# Fitting a nanobody to a bacterial Spo0A homolog

A phenylalanine on one of the target's helices marked this site, forming a hydrophobic patch with a nearby valine and leucine. The target was a bacterial stage 0 sporulation protein A homolog, and the binder was a nanobody. All structures and binding effects described here were computed, and none was checked by experiment.

Target sequence: MNKKLRIVLADDHAVLRAGLKVLLNAEPDLEVIGEASDGEEAIDRVDDLHPDLVLLDLTMPKLNGVDCIEELLKKHADLKILVLTMHDDEEYLKAVLQVGAKGYVLKKAADVELLSAIRTVARGEMFIYPTMAAEFVYRHLVSPREPEKESKKLKQLSERELEVLRNLALGHTNQDIADLLHVSVKTVETYKARVMEKLEMHKRAELVRYAMENGII

Starting nanobody: ELQLVESGGGLVQAGGSLTVSCAASGFTFSIIYMGWSRQAPGKERELVAAISNGGNTIYADTVKGRFTISRDNAKNTLYLQMNSLKPEDTAMYYCAAITLRRGGRLDILYTYWGQGTQVTVSG

Folding the sequences together gives this model.
Amino acid sequence: MNKKLRIVLADDHAVLRAGLKVLLNAEPDLEVIGEASDGEEAIDRVDDLHPDLVLLDLTMPKLNGVDCIEELLKKHADLKILVLTMHDDEEYLKAVLQVGAKGYVLKKAADVELLSAIRTVARGEMFIYPTMAAEFVYRHLVSPREPEKESKKLKQLSERELEVLRNLALGHTNQDIADLLHVSVKTVETYKARVMEKLEMHKRAELVRYAMENGII
Amino acid sequence: ELQLVESGGGLVQAGGSLTVSCAASGFTFSIIYMGWSRQAPGKERELVAAISNGGNTIYADTVKGRFTISRDNAKNTLYLQMNSLKPEDTAMYYCAAITLRRGGRLDILYTYWGQGTQVTVSG
């Protein structure tokens, strides 16, 4: 007998979670081995049970938003994370993918698509809900862009400079960024000056537009 | 740096068939989708077809049933089989790849483009 895929369900909606457990455990290749109703429990269950896949609702309490995904993957490099969510816009999808999740399923479509999504992600493949995938693909494959020129500018930024750019575009002050990155304000000012110079920009509005256009936020 | 090189374009009679391909090289980024867009003279660029790393496909309505996108992951090569070609299919066909690149703490969504291959359908 082949081993079952070991799943932790993390969602604070008890009725939905109970229904999903029944759905998944009915499959011969799947097994729910743990449950969580908040972010602290989710982290503890993953640490204790070492699942193959976490089905994760990012709207649970005690969860550090999408950054929780990054934290889990740092500790559990082989873990597959499939996000189950009410959010259905492209910017949320981009955020989820950028932190390392392998999939994204809407709660309203879970009864139809979840089994396929889990099996796709278990193979190490990316899963994006079909109608959202079409919009995502259209936007990224049709948009007129000068990728060579913009790619060169973006590549000139160091990892630290890119982090500073992202946080400036999100509206954080130099002090906020210094606190977030555990550096001095003077260090943040240095990175900001380098970013502005490398991108040939002079105003915050230009940085925000650039970050949005290049998928940084 | 990811490089995309298209080939296989050319002149073909209406009702005929043609396969274009796109070779991807020089990278270790995670590719989410590869696909084809096209641009006819004086027209906006439009989506033709896309395929995910796992084989899920998307087609524009204008080509559905006539075109087939496929991917050979071992060779990093994308294919578009075009059947029942019409004069309206005449365009420059561009290969593209939507990727997640390493960007320090977070990955970055970035799209790479090829230079295009011309498909001309006569008659």

Numbering is sequential along each chain, with no antibody scheme. At the start, the binder's I32 in CDR1 lay against target M126 and F136, while its Y33, L47, A50 and I58 surrounded target V137. In CDR3, I98 covered target F136, V137, H140 and L141, and the rest of the loop reached toward target K94, L97, Q98 and V99. Each mutant was made from, and compared with, the best design so far, called the incumbent.

## 1. G54A/G103N

G54A/G103N was predicted to be strongly deleterious. The binder's G54 in CDR2 had only grazed target E125, and G103 in CDR3 had no consistent partner, yet the mutant could not be placed reliably on the target. Lost contacts did not explain this. One of the glycines may have allowed a loop shape that other residues disfavor.

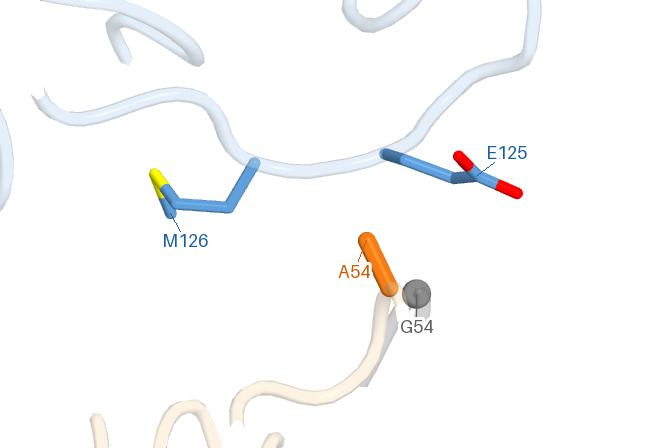
Binder mutation G54A, with the old residue in gray, the new one in orange, and target E125 and M126 in blue. The close-ups each come from a single predicted structure, whose polar contacts are dashed; the text follows the consensus of the predictions, so the two can differ.

## 2. L100W/R105H

The prediction for L100W/R105H, both in CDR3, was strongly deleterious. The binder's L100 had rested on target L97, while R105 formed a salt bridge with target E70 and sat near the like-charged R166. No dependable binding mode remained. Tryptophan may have been too bulky, or histidine too short and weakly charged to keep the bridge.

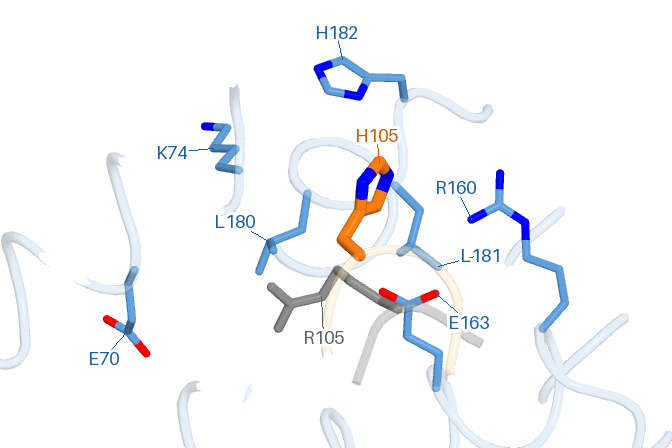
Binder mutation R105H among target residues including E70, K74 and E163.

## 3. Y33F/L100T

Together, Y33F/L100T were predicted to be severely deleterious. The binder's Y33 and L100 had touched target V137 and L97, respectively, and the mutant's position was uncertain. Phenylalanine kept the ring but dropped its hydroxyl, while threonine offered less hydrophobic reach than leucine. Either loss could have mattered.

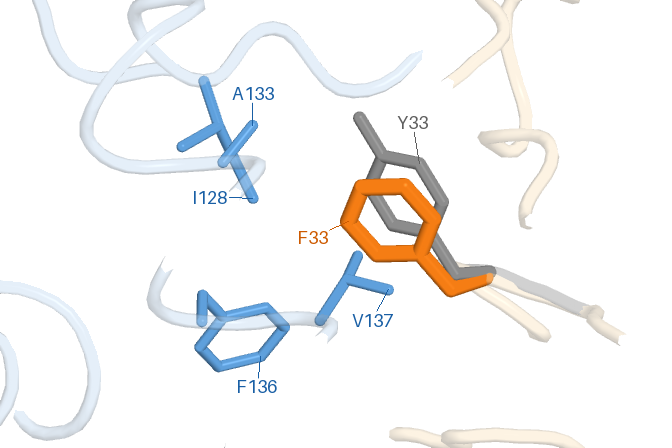
Binder mutation Y33F, overlaid on the earlier design's pose, with target I128, A133, F136 and V137.

## 4. L106Y/D107R

L106Y/D107R was predicted to be beneficial and became the incumbent. In CDR3, L106 had touched target V99, whereas Y106 hydrogen-bonded to target E70 and lay against both E70 and R166. The binder's R107 kept the main-chain hydrogen bond to target Q98 and added contact with target G100.

Elsewhere, binder R101 gained hydrogen bonds to the target backbone at L154 and L157, and binder R105 no longer sat near target R166, although binder T111 lost its bond to the backbone of target H140. Tyrosine plausibly suited this charged edge by combining a flat face with a polar tip, but neither mutation was tested alone.

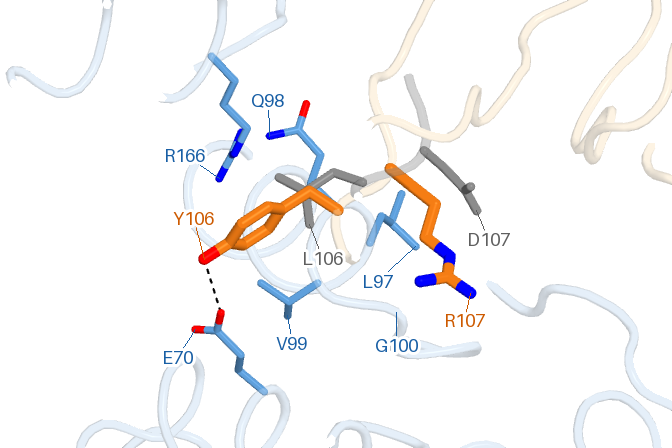
Binder mutations L106Y/D107R with target E70, L97, Q98, V99, G100 and R166.

## 5. G103D/Y106L

Modelling rated G103D/Y106L deleterious. The binder's D103 hydrogen-bonded to target S151 and touched K155, where glycine had only brushed the target. The restored leucine gave up tyrosine's contacts with target E70 and R166 and settled on L154. The nanobody also shifted, separating its L47 from target Y138 and its I58 from target A134. These losses apparently outweighed the new contacts.

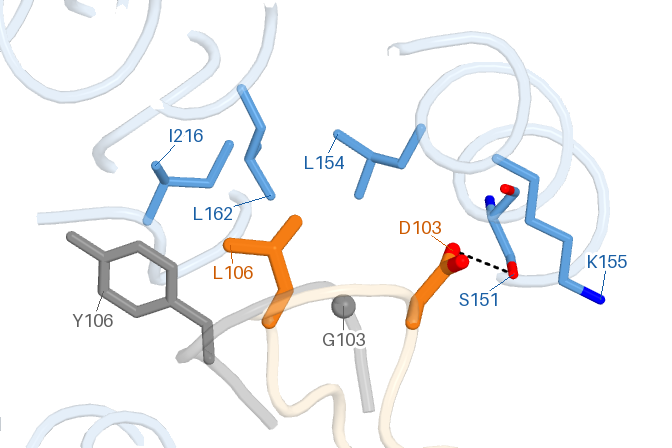
Binder mutations G103D/Y106L, with the old binder overlaid on the new pose, near target S151, L154, K155, L162 and I216.

## 6. I32Q/Y33V

In CDR1, I32Q/Y33V was predicted to be strongly deleterious. The original pair had covered target M126, F136 and V137, and the replacements gave no trustworthy complex. A polar amide probably suited that nonpolar surface poorly, and valine could have left a gap where the ring had been.

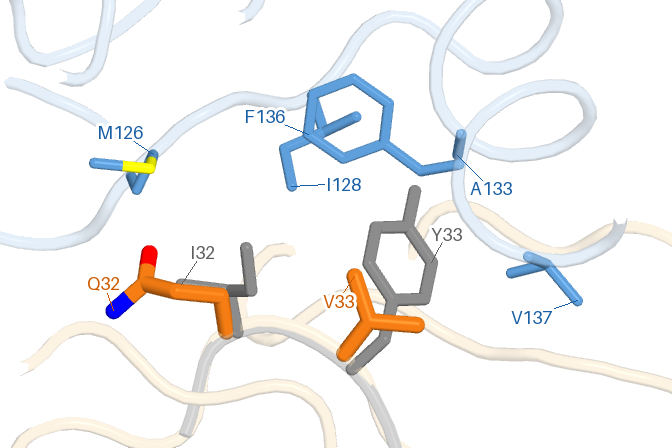
Binder mutations I32Q/Y33V with target M126, I128, A133, F136 and V137.

## 7. I32L/Y33F

I32L/Y33F also came out as strongly deleterious in the prediction. Both binder side chains stayed hydrophobic and similar in size, yet the fit over target M126, F136 and V137 could no longer be modelled with confidence. This suggested that hydrophobicity alone was not enough here.

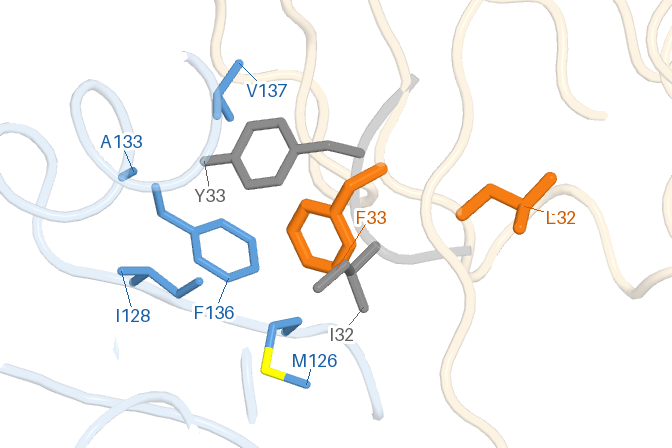
Binder mutations I32L/Y33F, overlaid on the earlier design's pose, with target residues including M126, F136 and V137.

## 8. T111H

T111H was predicted to be deleterious. Threonine at this CDR3 position had only skimmed target H140, L141 and S151, while histidine pressed against H140 and hydrogen-bonded to it. However, binder Y110 lost its bond to the backbone of target S151, binder R101 switched a backbone partner from target L154 to K155, and binder L47 traded target Y138 for V142. The local gain may have cost a better arrangement around it.

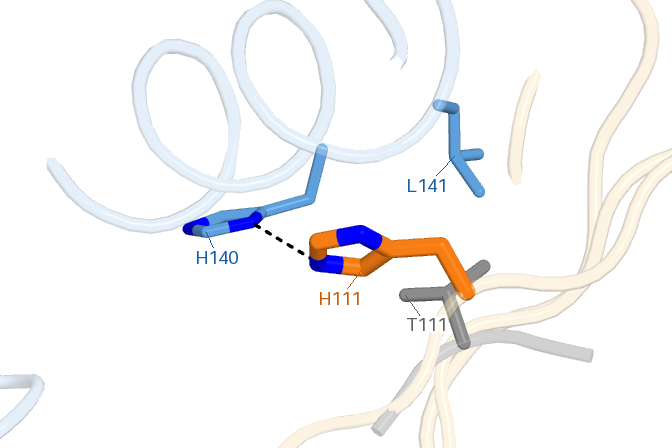
Binder mutation T111H beside target H140 and L141.

## 9. I32L

On its own, I32L was predicted to be strongly deleterious. Where isoleucine had fitted against target M126 and F136, leucine left the nanobody without a reliable placement. The two residues differ only in where the side chain branches, so branching next to the backbone probably mattered, either for the fit or for the shape of CDR1. This mutation could have accounted for mutant 7 without Y33F.

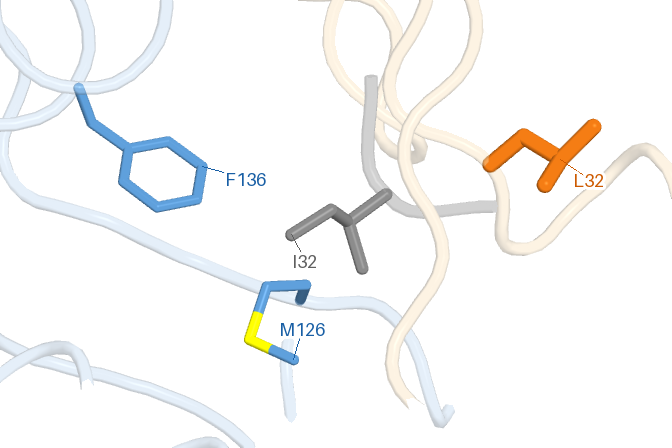
Binder mutation I32L, overlaid on the earlier design's pose, with target M126 and F136.

## 10. N53D

N53D was predicted to be beneficial and was carried forward. Asparagine at this CDR2 position had hardly reached target E125, whereas aspartate lay against it and hydrogen-bonded to the backbone of target M126. Binder Y110 meanwhile lost its hydrogen bonds to target S151.

Charge alone would have argued against an aspartate beside a glutamate. A carboxylate is a good acceptor for a backbone amide, though, and that bond likely outweighed any repulsion.

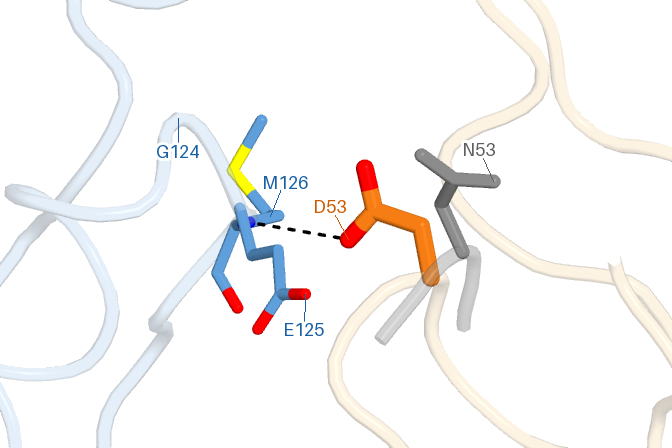
Binder mutation N53D with target G124, E125 and M126.

## 11. L109Y

For L109Y, the computed effect was strongly deleterious. The CDR3 leucine had sat against target K94 and F136. Tyrosine kept F136, exchanged K94 for target L97 and hydrogen-bonded to its backbone, while binder L100 lost its own contact with L97. The larger ring may have displaced a useful neighbor.

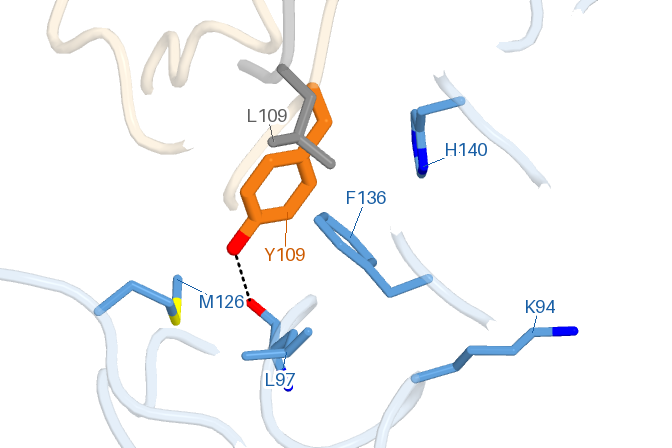
Binder mutation L109Y with target K94, L97, M126, F136 and H140.

## 12. G54A

G54A alone was predicted to be neutral, and the incumbent kept its glycine. The added methyl group turned a glancing approach to target E125 into a real contact, with no evident benefit. This pointed toward G103N as the problem in mutant 1, although the background had changed in between.

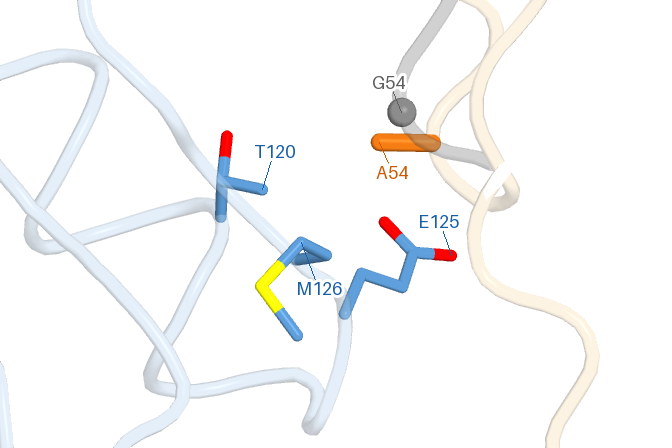
Binder mutation G54A with target T120, E125 and M126.

## 13. D53Y/A96D

D53Y/A96D was predicted to be severely deleterious, and no convincing complex emerged. Tyrosine removed the binder carboxylate that had bonded to the backbone of target M126. Aspartate put a charge at the base of CDR3, where alanine had lightly touched the hydrophobic target L141. Either was a plausible cause.

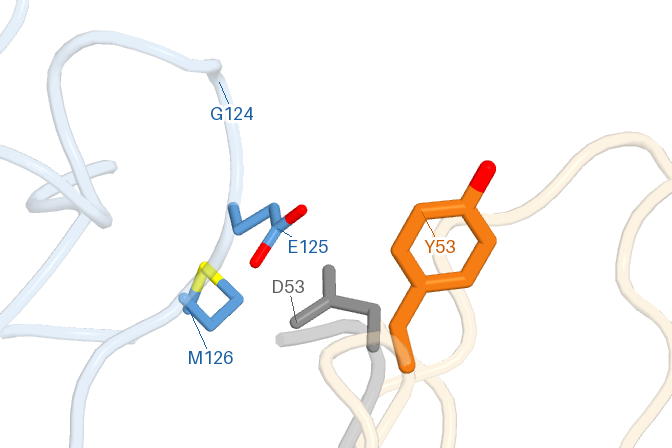
Binder mutation D53Y with target G124, E125 and M126.

## 14. S30Q/Y112K

The modelled effect of S30Q/Y112K was strongly deleterious. In CDR1, Q30 hydrogen-bonded to target K102, which serine had scarcely reached, and also touched target M126. Binder position 112 had no stable contact before or after. The nanobody shifted, however, and its L100, I108 and Y110 came away from target L97, L162 and L154, respectively. A peripheral hydrogen bond seemed poor compensation for that packing.

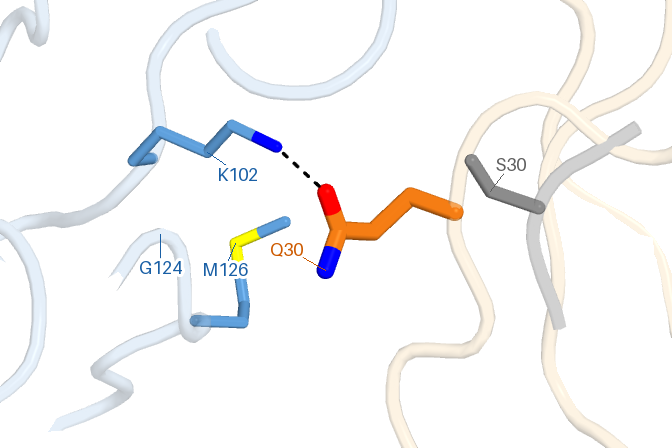
Binder mutation S30Q with target K102, G124 and M126.

## 15. I32W/G35E

I32W/G35E was predicted to be strongly deleterious, leaving the binding mode unresolved. Tryptophan put a large ring where the binder's isoleucine had met target M126 and F136, a position where even leucine had not been tolerated. Glutamate added bulk and charge where binder G35 had grazed target L141, which may have compounded the problem.

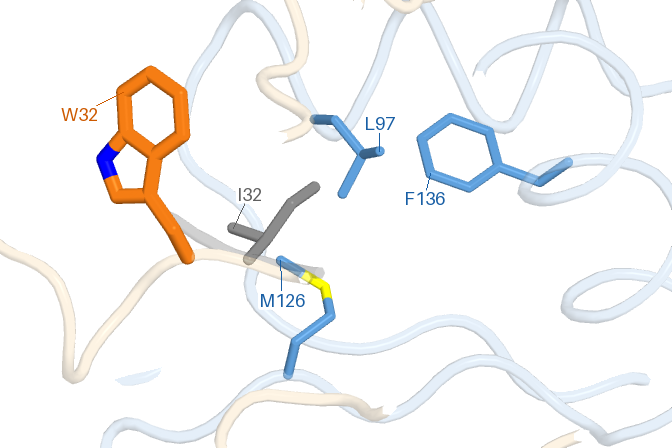
Binder mutation I32W, overlaid on the earlier design's pose, with target L97, M126 and F136.

## 16. I32S/R105H

With I32S/R105H, the prediction was again strongly deleterious, and the mutant had no well-defined placement. Serine removed most of the surface that had covered target M126 and F136. Histidine replaced an arginine that had paired with target E70 while lying near the positive K74. Given I32L, position 32 was the likelier cause, but R105H was never isolated.

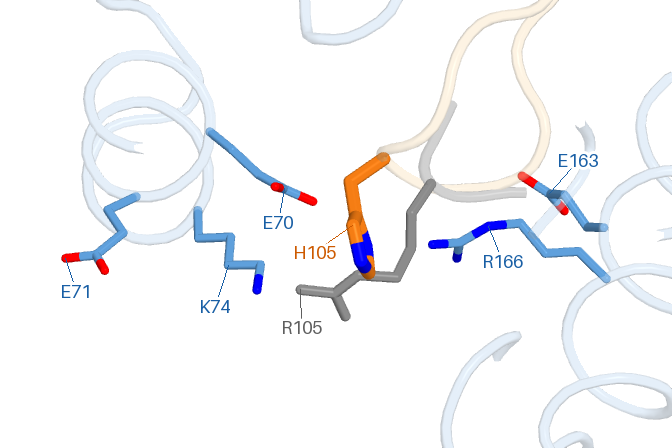
Binder mutation R105H with target E70, E71, K74, E163 and R166.

## 17. N56Y/Y110L

N56Y/Y110L was predicted to be beneficial and took over as the incumbent. In CDR2, N56 had only brushed target M126 and F127, whereas Y56 lay against F127 and T120 and hydrogen-bonded to the latter. In CDR3, L110 kept tyrosine's contact with target L154 and added K155.

Binder A96 also closed onto target L141, and binder R101 bonded to the backbone of target K155. Binder R105 gave up its salt bridge with target E70 and rested on K74. Better packing by either loop, or both, could have explained the gain.

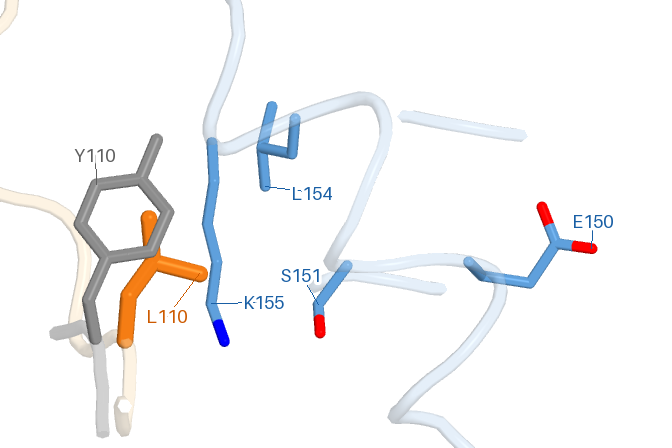
Binder mutation Y110L with target E150, S151, L154 and K155.

## The resulting design

The best design carried N53D/N56Y/L106Y/D107R/Y110L. It was predicted to bind far better than the starting nanobody, and its interface was modelled with confidence.

Final nanobody: ELQLVESGGGLVQAGGSLTVSCAASGFTFSIIYMGWSRQAPGKERELVAAISDGGYTIYADTVKGRFTISRDNAKNTLYLQMNSLKPEDTAMYYCAAITLRRGGRYRILLTYWGQGTQVTVSG

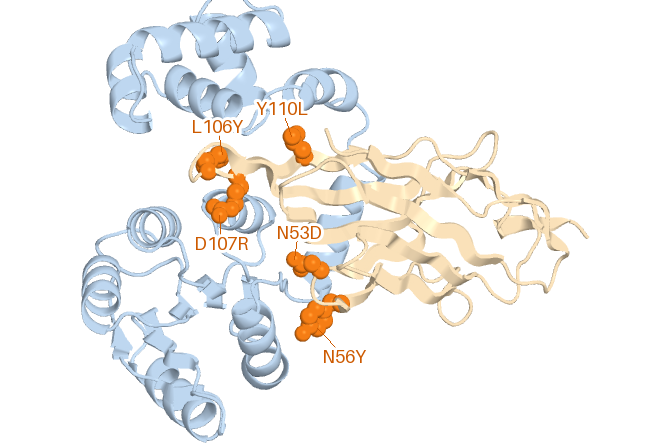
The whole final complex, with the target in pale blue, the binder in pale orange and the side chains that differ from the start as orange spheres.

## What this target wanted

The predictions favored a closely fitted hydrophobic center. Binder I32, Y33, L47, A50, I58, I98, L109 and W113 covered the patch formed by target M126, F136, V137 and L141, though several of them were never varied. The clearest preferences were isoleucine over leucine at 32 and leucine over tyrosine at 109.

Around that center, the models favored aspartate at binder position 53, bonded to the backbone of target M126. The binder pairs Y56/L110 and Y106/R107 were also favored, with credit belonging to each pair. Both tyrosines combined packing with hydrogen bonding. In the final model, Y106 lay against target Q98, V99, R166 and I216 and bonded to Q98 and the backbone of G215 and I216, so its earlier bond to target E70 appeared dispensable.

The predictions argued against reshaping binder I32 and, less directly, against replacing its Y33, L100 or G103 or placing acidic residues beside target L141. They also cautioned against chasing individual hydrogen bonds: the mutants containing D103, H111, Y109 and Q30 each made a new one, lost contacts elsewhere and were predicted to bind less well.